The target is transketolase from a Pseudomonadota bacterium.

Target sequence: MTGLRSIPNLNVFRPADAAETFECWDHAISFDGTPSIIAVSRQKVDPIRKEFTKENKCSAGAYEISRTKSEIDLTILATGSEVNLAIEVSQKLATENIYSKVISMPCHELFDIQKKEYKSKILNETKHKISIEASTTDYWKKYVGENGIAFGIDDFGKSAPYQKIYEHFGLTTINIVKKVKEMINK

Starting binder sequence: SRERRRKRMREVYEEVKKYLKENYNLKEKYDYENYVELYAVPKDVDEDDDDSPTPYFIFPKLKDR

Predicted complex (target, then binder):
Amino acid sequence: MTGLRSIPNLNVFRPADAAETFECWDHAISFDGTPSIIAVSRQKVDPIRKEFTKENKCSAGAYEISRTKSEIDLTILATGSEVNLAIEVSQKLATENIYSKVISMPCHELFDIQKKEYKSKILNETKHKISIEASTTDYWKKYVGENGIAFGIDDFGKSAPYQKIYEHFGLTTINIVKKVKEMINK
Amino acid sequence: SRERRRKRMREVYEEVKKYLKENYNLKEKYDYENYVELYAVPKDVDEDDDDSPTPYFIFPKLKDR
Repeated sequence: MTGLRSIPNLNVFRPADAAETFECWDHAISFDGTPSIIAVSRQKVDPIRKEFTKENKCSAGAYEISRTKSEIDLTILATGSEVNLAIEVSQKLATENIYSKVISMPCHELFDIQKKEYKSKILNETKHKISIEASTTDYWKKYVGENGIAFGIDDFGKSAPYQKIYEHFGLTTINIVKKVKEMINK
Repeated sequence: SRERRRKRMREVYEEVKKYLKENYNLKEKYDYENYVELYAVPKDVDEDDDDSPTPYFIFPKLKDR
């Protein structure tokens, strides 16, 4: 995924569920002079959105899908199939009195061109930010900052089932919650 | 210009094809009127794992081809 995002003038979409897939597709077929690639999960994934809206939220590149309290300690950024993991992490953290919002980011390229006010609303509500994507972490560092954590896969040279890859690199609810508690308590 | 835009889009799609050939094993290709759908498995992922969140790639076709 990260290599595709390094291609200039390409919108790379990673929709998290069926609703996002329709929204990403709708944007992509507009052909506003920017070619698109849509990476759609082969597996059926649990919906992240309970309601279909007429607003195309994916056209902003990133949007808030949920939060556990009006005042929050943490912003969690995720894309594609990792958004469901981010929601699980957010829910588990709330049982430990750490409150967060989850941002689904189907398209980095579209988010990067948004107005400063919108990007600040998404990124600058909390001091601490994390990202979750089963890919290299370099593209997330500009969003989470030096005081945040980008959870990903930075080196993997062997064929393996995705669940074993996730466990090996610590892309699990237990490990992410542990790391967040360590970050916030410092 | 329209011709300059068309050339840039072709160049971008060539870079995408190069990246996919280098990093993925192509399994299935579906060539529809307005888009191409590719099922591709990353070379470092076991293709027999049906639980894998491996993607389908969808490419809108270039209108000016």

The structures and binding effects described here all come from computed predictions, not from measurements.

The first variant changes the binder's tyrosine 24 to methionine. The tyrosine sits in the first strand and only grazes the target's Met1. With methionine in place, predicted binding falls. The variant cannot be placed reliably on the target, so there are no new contacts to inspect. Such a faint contact hardly explains the loss, and the ring may instead help support the binder's own fold. The starting design remains the running best.

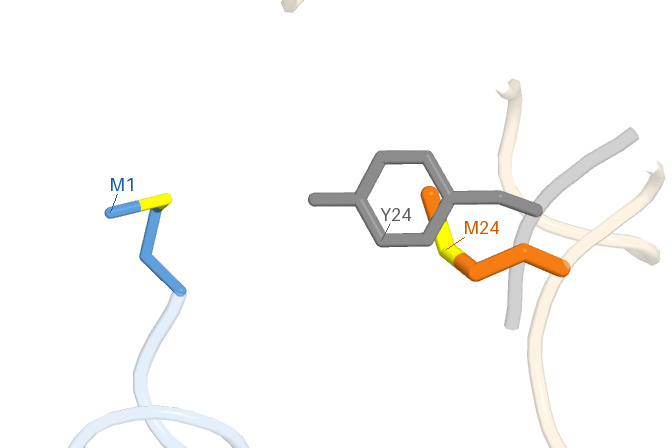
Tyrosine 24 to methionine beside target Met1, with the old side chain in gray, the new one in orange and the target in blue. In every panel, a dashed line is a polar contact in that particular model; some don't hold up in repeat predictions, and the text doesn't count them.

In the binder's first helix, the next swap is methionine 9 to tyrosine. The methionine rests against target Pro35. With tyrosine in place, the binder is predicted to outbind the running best. Tyr9 keeps that contact, reaches target Thr34 and forms a hydrogen bond with the backbone of target Asp32. The neighboring binder residue Arg8 also engages this loop, although Pro55 and Phe59 in the binder's third strand give up contacts. A broad, rigid ring plausibly covers the loop better than a flexible methionine does. Tyr9 is carried forward.

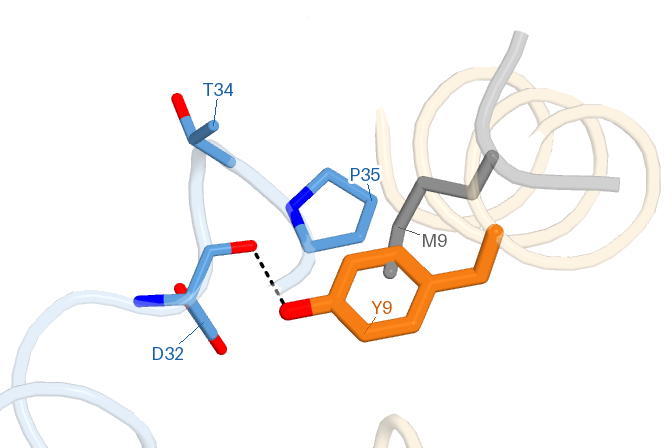
Methionine 9 to tyrosine, with target Asp32, Thr34 and Pro35.

Changing the binder's tyrosine 9 to phenylalanine removes the hydroxyl that bonds to the backbone of target Asp32. In comparison to the running best, this variant shows no change in predicted affinity. Phe9 lies against target Asp32, Thr34 and Pro35 without the hydrogen bond, which suggests that the ring supplies most of the advantage over methionine. Tyr9 stays.

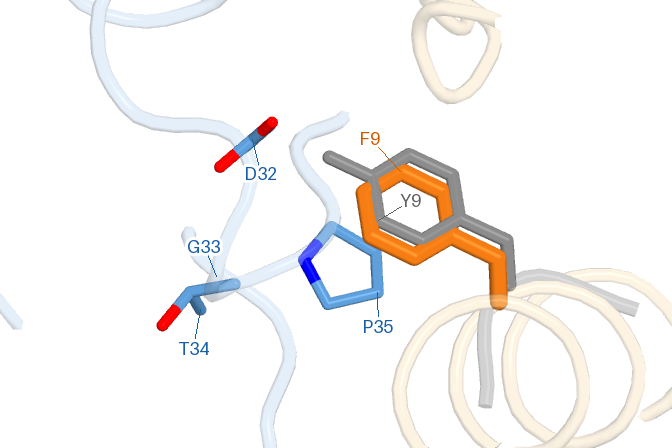
Tyrosine 9 to phenylalanine, with the target loop from Asp32 to Pro35.

Farther along the binder's helix, valine 16 to alanine trims a side chain that touches target Leu10. With alanine in place, modelled binding drops. Ala16 only skims target Leu4, Ile7 and Leu10, and among other adjustments binder Arg8 lets go of target Gly33 and Pro35. A lone methyl group is probably too small to fill the space between these nonpolar side chains. Val16 is kept.

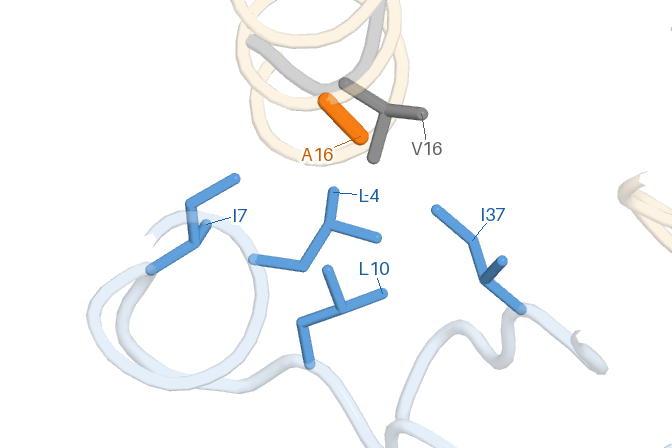
Valine 16 to alanine, with target Leu4, Ile7, Leu10 and Ile37.

Aspartate 44 to asparagine neutralizes a binder loop residue that lies against target Phe156. With this swap, the binder is expected to underperform the running best. Asn44 makes a backbone-to-backbone hydrogen bond with target Ala160, but binder Tyr39 and Thr54 lose their packing against target Arg42, as does binder Arg8 against target Pro35. The loop may settle differently without the charge, at a cost that the new bond does not repay. Asp44 remains.

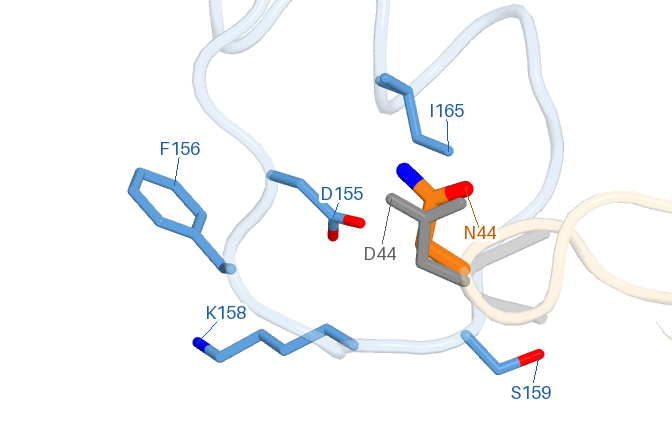
Aspartate 44 to asparagine, with target residues including Phe156, Lys158 and Ser159.

Near the start of the binder's helix, arginine 5 to tyrosine replaces a residue that forms a salt bridge with target Asp32. Compared with the running best, the binder carrying Tyr5 shows a loss of predicted affinity. No trustworthy bound arrangement emerges. Tyrosine cannot offer the aspartate a positive charge, so the missing salt bridge is a reasonable suspect, though there is no dependable structure to check this against. Arg5 is retained.

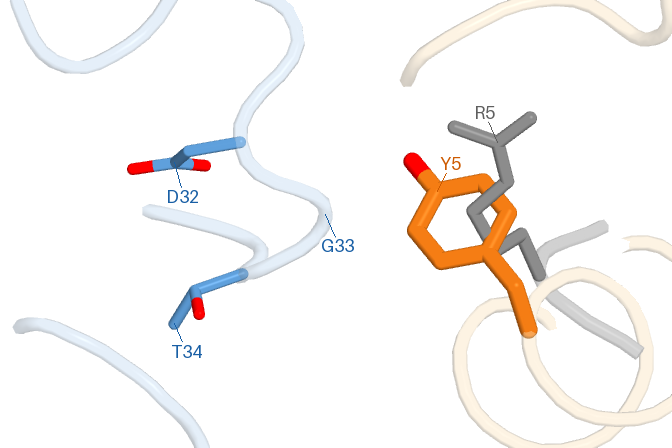
Arginine 5 to tyrosine, with target Asp32, Gly33 and Thr34.

In the loop leading into the binder's third strand, proline 53 to glycine removes a ring that touches target Tyr162. With glycine in place, computed binding weakens. Gly53 forms a hydrogen bond to that tyrosine through its backbone, but the packing is gone, and binder Leu62 also parts from target Asp32. Glycine has no side chain to lay against an aromatic ring and makes a loop more flexible, and either effect could account for the result. The swap is set aside.

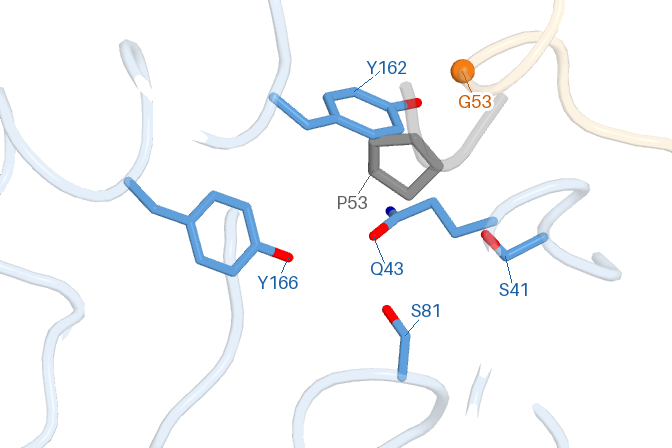
Proline 53 to glycine, with target residues including Ser41, Gln43 and Tyr162.

The next variant combines two binder swaps, arginine 8 to phenylalanine and phenylalanine 57 to isoleucine. In the helix, Arg8 bonds to the backbone of target Gly33 and touches Pro35. In the third strand, Phe57 nestles among target Met1, Leu4, Ile37 and Ala39. With both swaps in place, the binder is predicted to fall far short of the running best, and its position on the target becomes too uncertain to read. Losing a ring from such a well-surrounded site could be costly, but the two effects cannot be separated. Neither swap is kept.

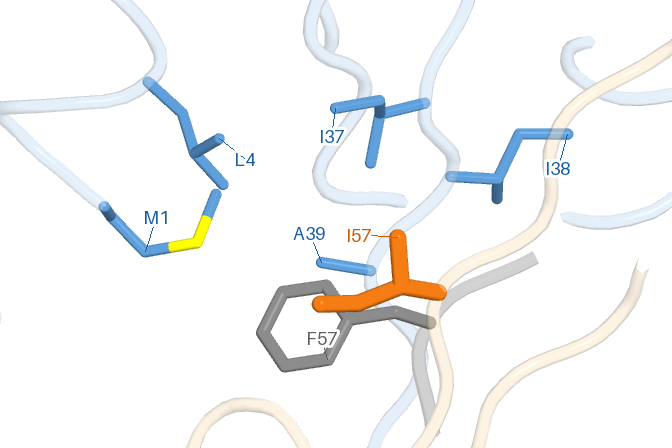
Phenylalanine 57 to isoleucine, with target Met1, Leu4, Ile37, Ile38 and Ala39.

Arginine 8 to leucine, made alone, again replaces the binder side chain that meets target Gly33 and Pro35. In comparison to the running best, this variant shows a gain in predicted affinity. Leu8 gives up the hydrogen bond and settles against target Asn9 and Pro35. Elsewhere, binder Pro55 and Pro60 pick up contacts with target Ala39 and Trp25, respectively. A compact nonpolar side chain probably suits the surface around Pro35 better than a long, charged one. Leu8 joins the running best.

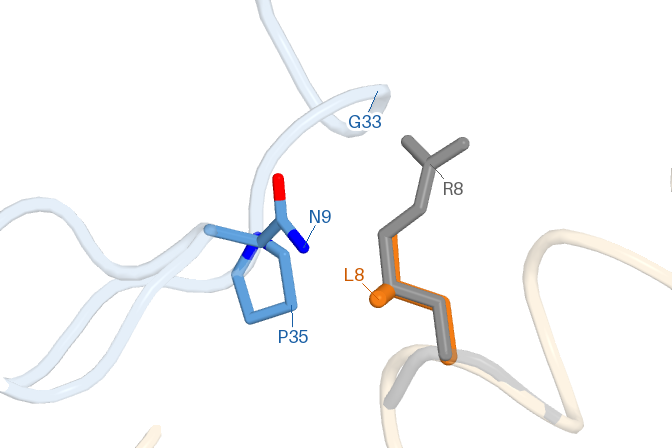
Arginine 8 to leucine, with target Asn9, Gly33 and Pro35.

Two neighbors in the binder's third strand change together, proline 55 to isoleucine and tyrosine 56 to lysine. Pro55 touches target Ala39, while Tyr56 pairs its backbone with that of target Val40 and leans on Val40 and Arg42. With these swaps in place, predicted binding rises. Ile55 still meets Ala39, and Lys56 keeps the backbone bond without the tyrosine's packing. The contacts alone do not explain the gain. Isoleucine generally fits a strand better than proline does, which may help, but neither swap is tested alone. Both are carried forward.

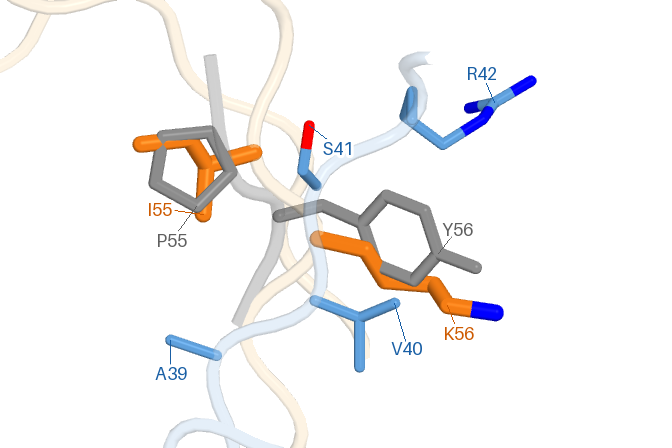
Proline 55 to isoleucine and tyrosine 56 to lysine, with target Ala39 through Arg42.

Back in the binder's helix, tyrosine 13 to glutamate alters a residue with no consistent target contact. With glutamate in place, the binder is predicted to match the running best. Glu13 finds no lasting partner either, which is probably why so large a change in chemistry is tolerated. Tyr13 stays.

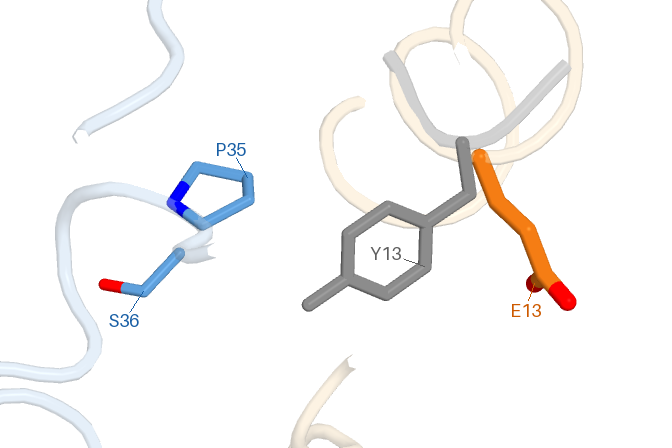
Tyrosine 13 to glutamate, with target Pro35 and Ser36.

Proline 53 to alanine revisits the binder loop residue that rests on target Tyr162. Relative to the running best, the binder carrying Ala53 shows higher computed affinity. Alanine preserves that contact, while binder Asp49 regains a hydrogen bond to the backbone of Tyr162. Binder Asp46 also gains packing against target Ala160, and binder Phe57 against target Leu4. Alanine may relieve proline's backbone constraint while keeping a small side chain and avoiding the looseness of glycine. Ala53 is adopted.

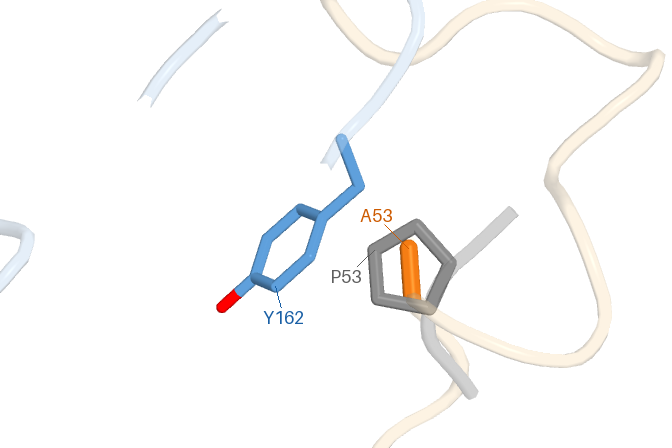
Proline 53 to alanine, with target Tyr162.

Valine 12 to methionine lengthens a side chain on the binder's helix that touches target Leu10 and Pro35. With methionine in place, predicted binding falls sharply. Met12 has the same partners, but binder Leu8 loses target Pro35, and binder Tyr9 loses both its hydrogen bond and its packing with target Asp32. New contacts from binder Phe59 and Lys63 evidently do not compensate. The longer side chain likely crowds a snug site and pushes this part of the helix away from the target. Val12 is kept.

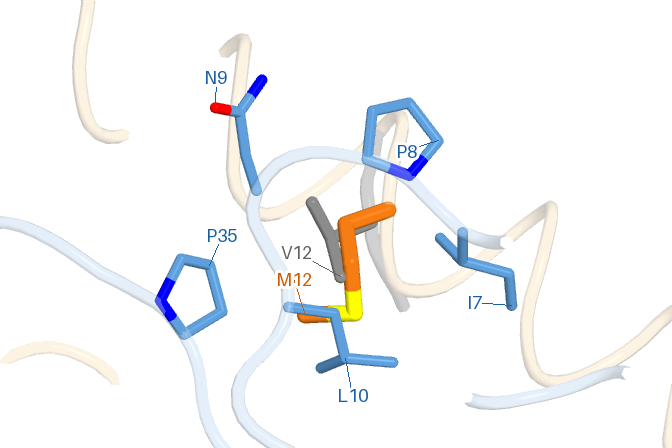
Valine 12 to methionine, with target Ile7 through Leu10 and Pro35.

Another variant pairs glutamate 15 to isoleucine, in the binder's helix, with phenylalanine 59 to leucine, in its third strand. The old residues touch target Ile7 and Pro35, respectively. With both in place, the binder is expected to perform about as well as the running best. Ile15 stays on Ile7, and Leu59 meets target Ile37. Binder Tyr13 now engages target Pro35 and Ser36, while some contacts with target Met1 and Leu4 disappear. These gains and losses may offset each other. Neither swap is taken forward.

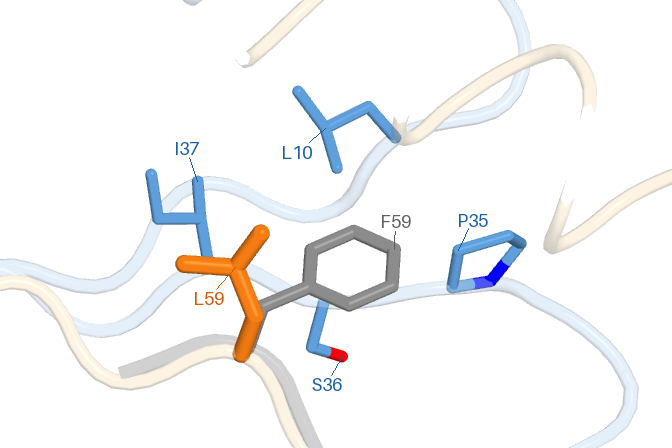
Phenylalanine 59 to leucine, with target Leu10, Pro35, Ser36 and Ile37.

Alanine 53 to glutamate and phenylalanine 59 to tryptophan together enlarge the binder residues that touch target Tyr162 and Pro35, respectively. In comparison to the running best, this variant shows a large loss of predicted affinity. The binder shifts on the target. Glu53 leaves Tyr162 for a salt bridge with target Arg14 and contacts with Ala39 and Val40. Trp59 still touches Pro35, but binder Leu8 loses that proline and binder Tyr9 loses target Asp32. Either swap could drive the shift, which seems to cost more than the salt bridge provides. Both are discarded.

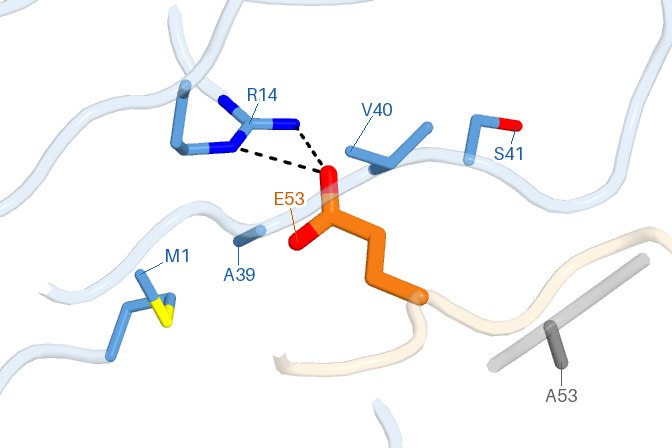
Alanine 53 to glutamate, with the old binder overlaid on the new pose near target Arg14, Ala39 and Val40.

In the binder's first strand, tyrosine 24 to arginine replaces the ring that brushes target Met1. With arginine in place, modelled binding declines. Arg24 makes equally slight contact, while binder Tyr19 and Asp49 lose their hydrogen bonds to the backbones of target Met1 and Tyr162. Since methionine also fares poorly here, an indirect structural role for the tyrosine seems plausible. Tyr24 remains.

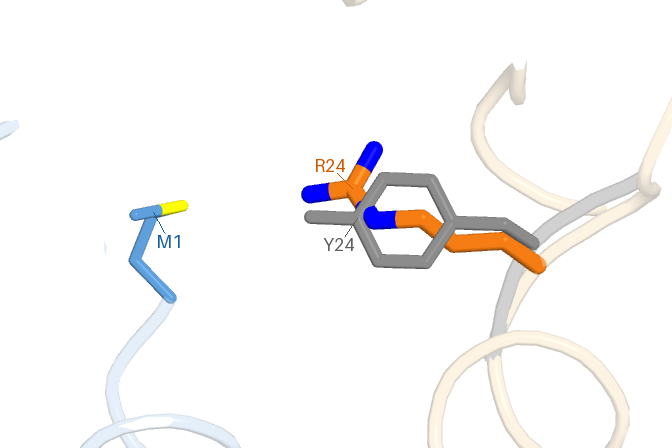
Tyrosine 24 to arginine, with target Met1.

Glutamate 15 to methionine removes the charge from the binder helix residue lying against target Ile7. With methionine in place, the binder is predicted to be on a par with the running best. Met15 keeps the same contact, as isoleucine does in the earlier paired swap. The carbon portion of glutamate probably already supplies what this contact needs. Glu15 stays.

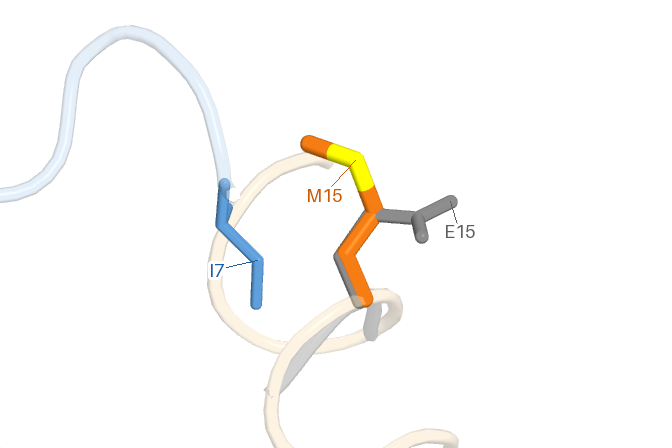
Glutamate 15 to methionine, with target Ile7.

Tyrosine 19 to phenylalanine alters a binder helix residue that bonds to the backbone of target Met1 and covers Gly3 and Leu4. Compared with the running best, the binder carrying Phe19 shows essentially no change in predicted affinity. The ring keeps both packing partners and the hydrogen bond is lost, suggesting that, as at position 9, the hydroxyl adds little. Tyr19 is retained.

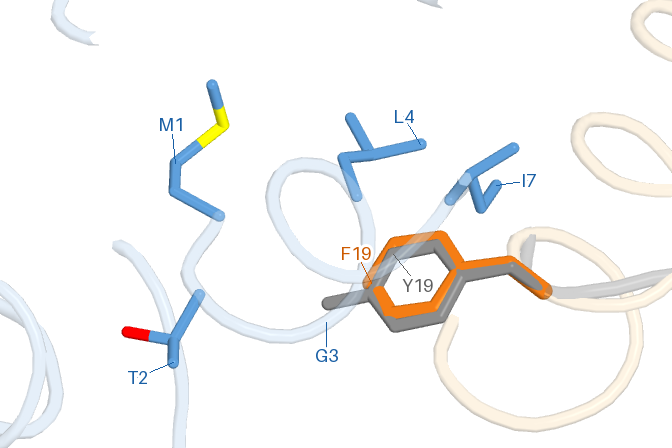
Tyrosine 19 to phenylalanine, with target Met1 through Leu4 and Ile7.

The best design overall carries arginine 8 to leucine, methionine 9 to tyrosine, proline 53 to alanine, proline 55 to isoleucine and tyrosine 56 to lysine. It is predicted to bind far better than the starting design, and its interface is modelled with confidence.

Final binder sequence: SRERRRKLYREVYEEVKKYLKENYNLKEKYDYENYVELYAVPKDVDEDDDDSATIKFIFPKLKDR

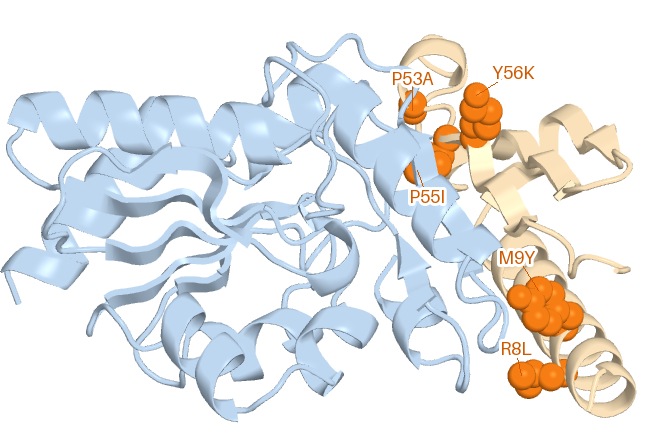
The whole final complex, with the target in pale blue, the binder in pale orange and the side chains that differ from the start as orange spheres.

Against this target, the predictions favor a binder that combines a closely fitted helix with a strand paired to the target's own. On the helix, they favor leucine at position 8 and an aromatic ring at 9, both against target Pro35, with Arg5 supplying a positive charge for target Asp32. Valine suits binder positions 12 and 16, beside target Leu10 and Leu4, and either tyrosine or phenylalanine at 19 can cover target Gly3 and Leu4. Binder positions 13 and 15 tolerate the changes tried.

In the binder's third strand and just before it, Thr54, Lys56 and Ile58 make backbone hydrogen bonds with target Arg42, Val40 and Ile38. The predictions favor Ile55 and Lys56 as a pair, and binder Phe57 fills a nonpolar patch formed by target Leu4, Ile37 and Ala39, although its contribution is never isolated. At binder position 53, alanine is the best of the residues tried against target Tyr162.

The binder changes to avoid, as modelled, are lengthening Val12 to methionine, shrinking Val16, putting glycine at 53, and giving up Arg5, Tyr24 or Asp44. The combinations of Phe8 with Ile57 and of Glu53 with Trp59 are also strongly disfavored. Across these variants, the predictions favor well-fitted side chains that preserve the surrounding contacts over a new hydrogen bond or salt bridge gained at their expense.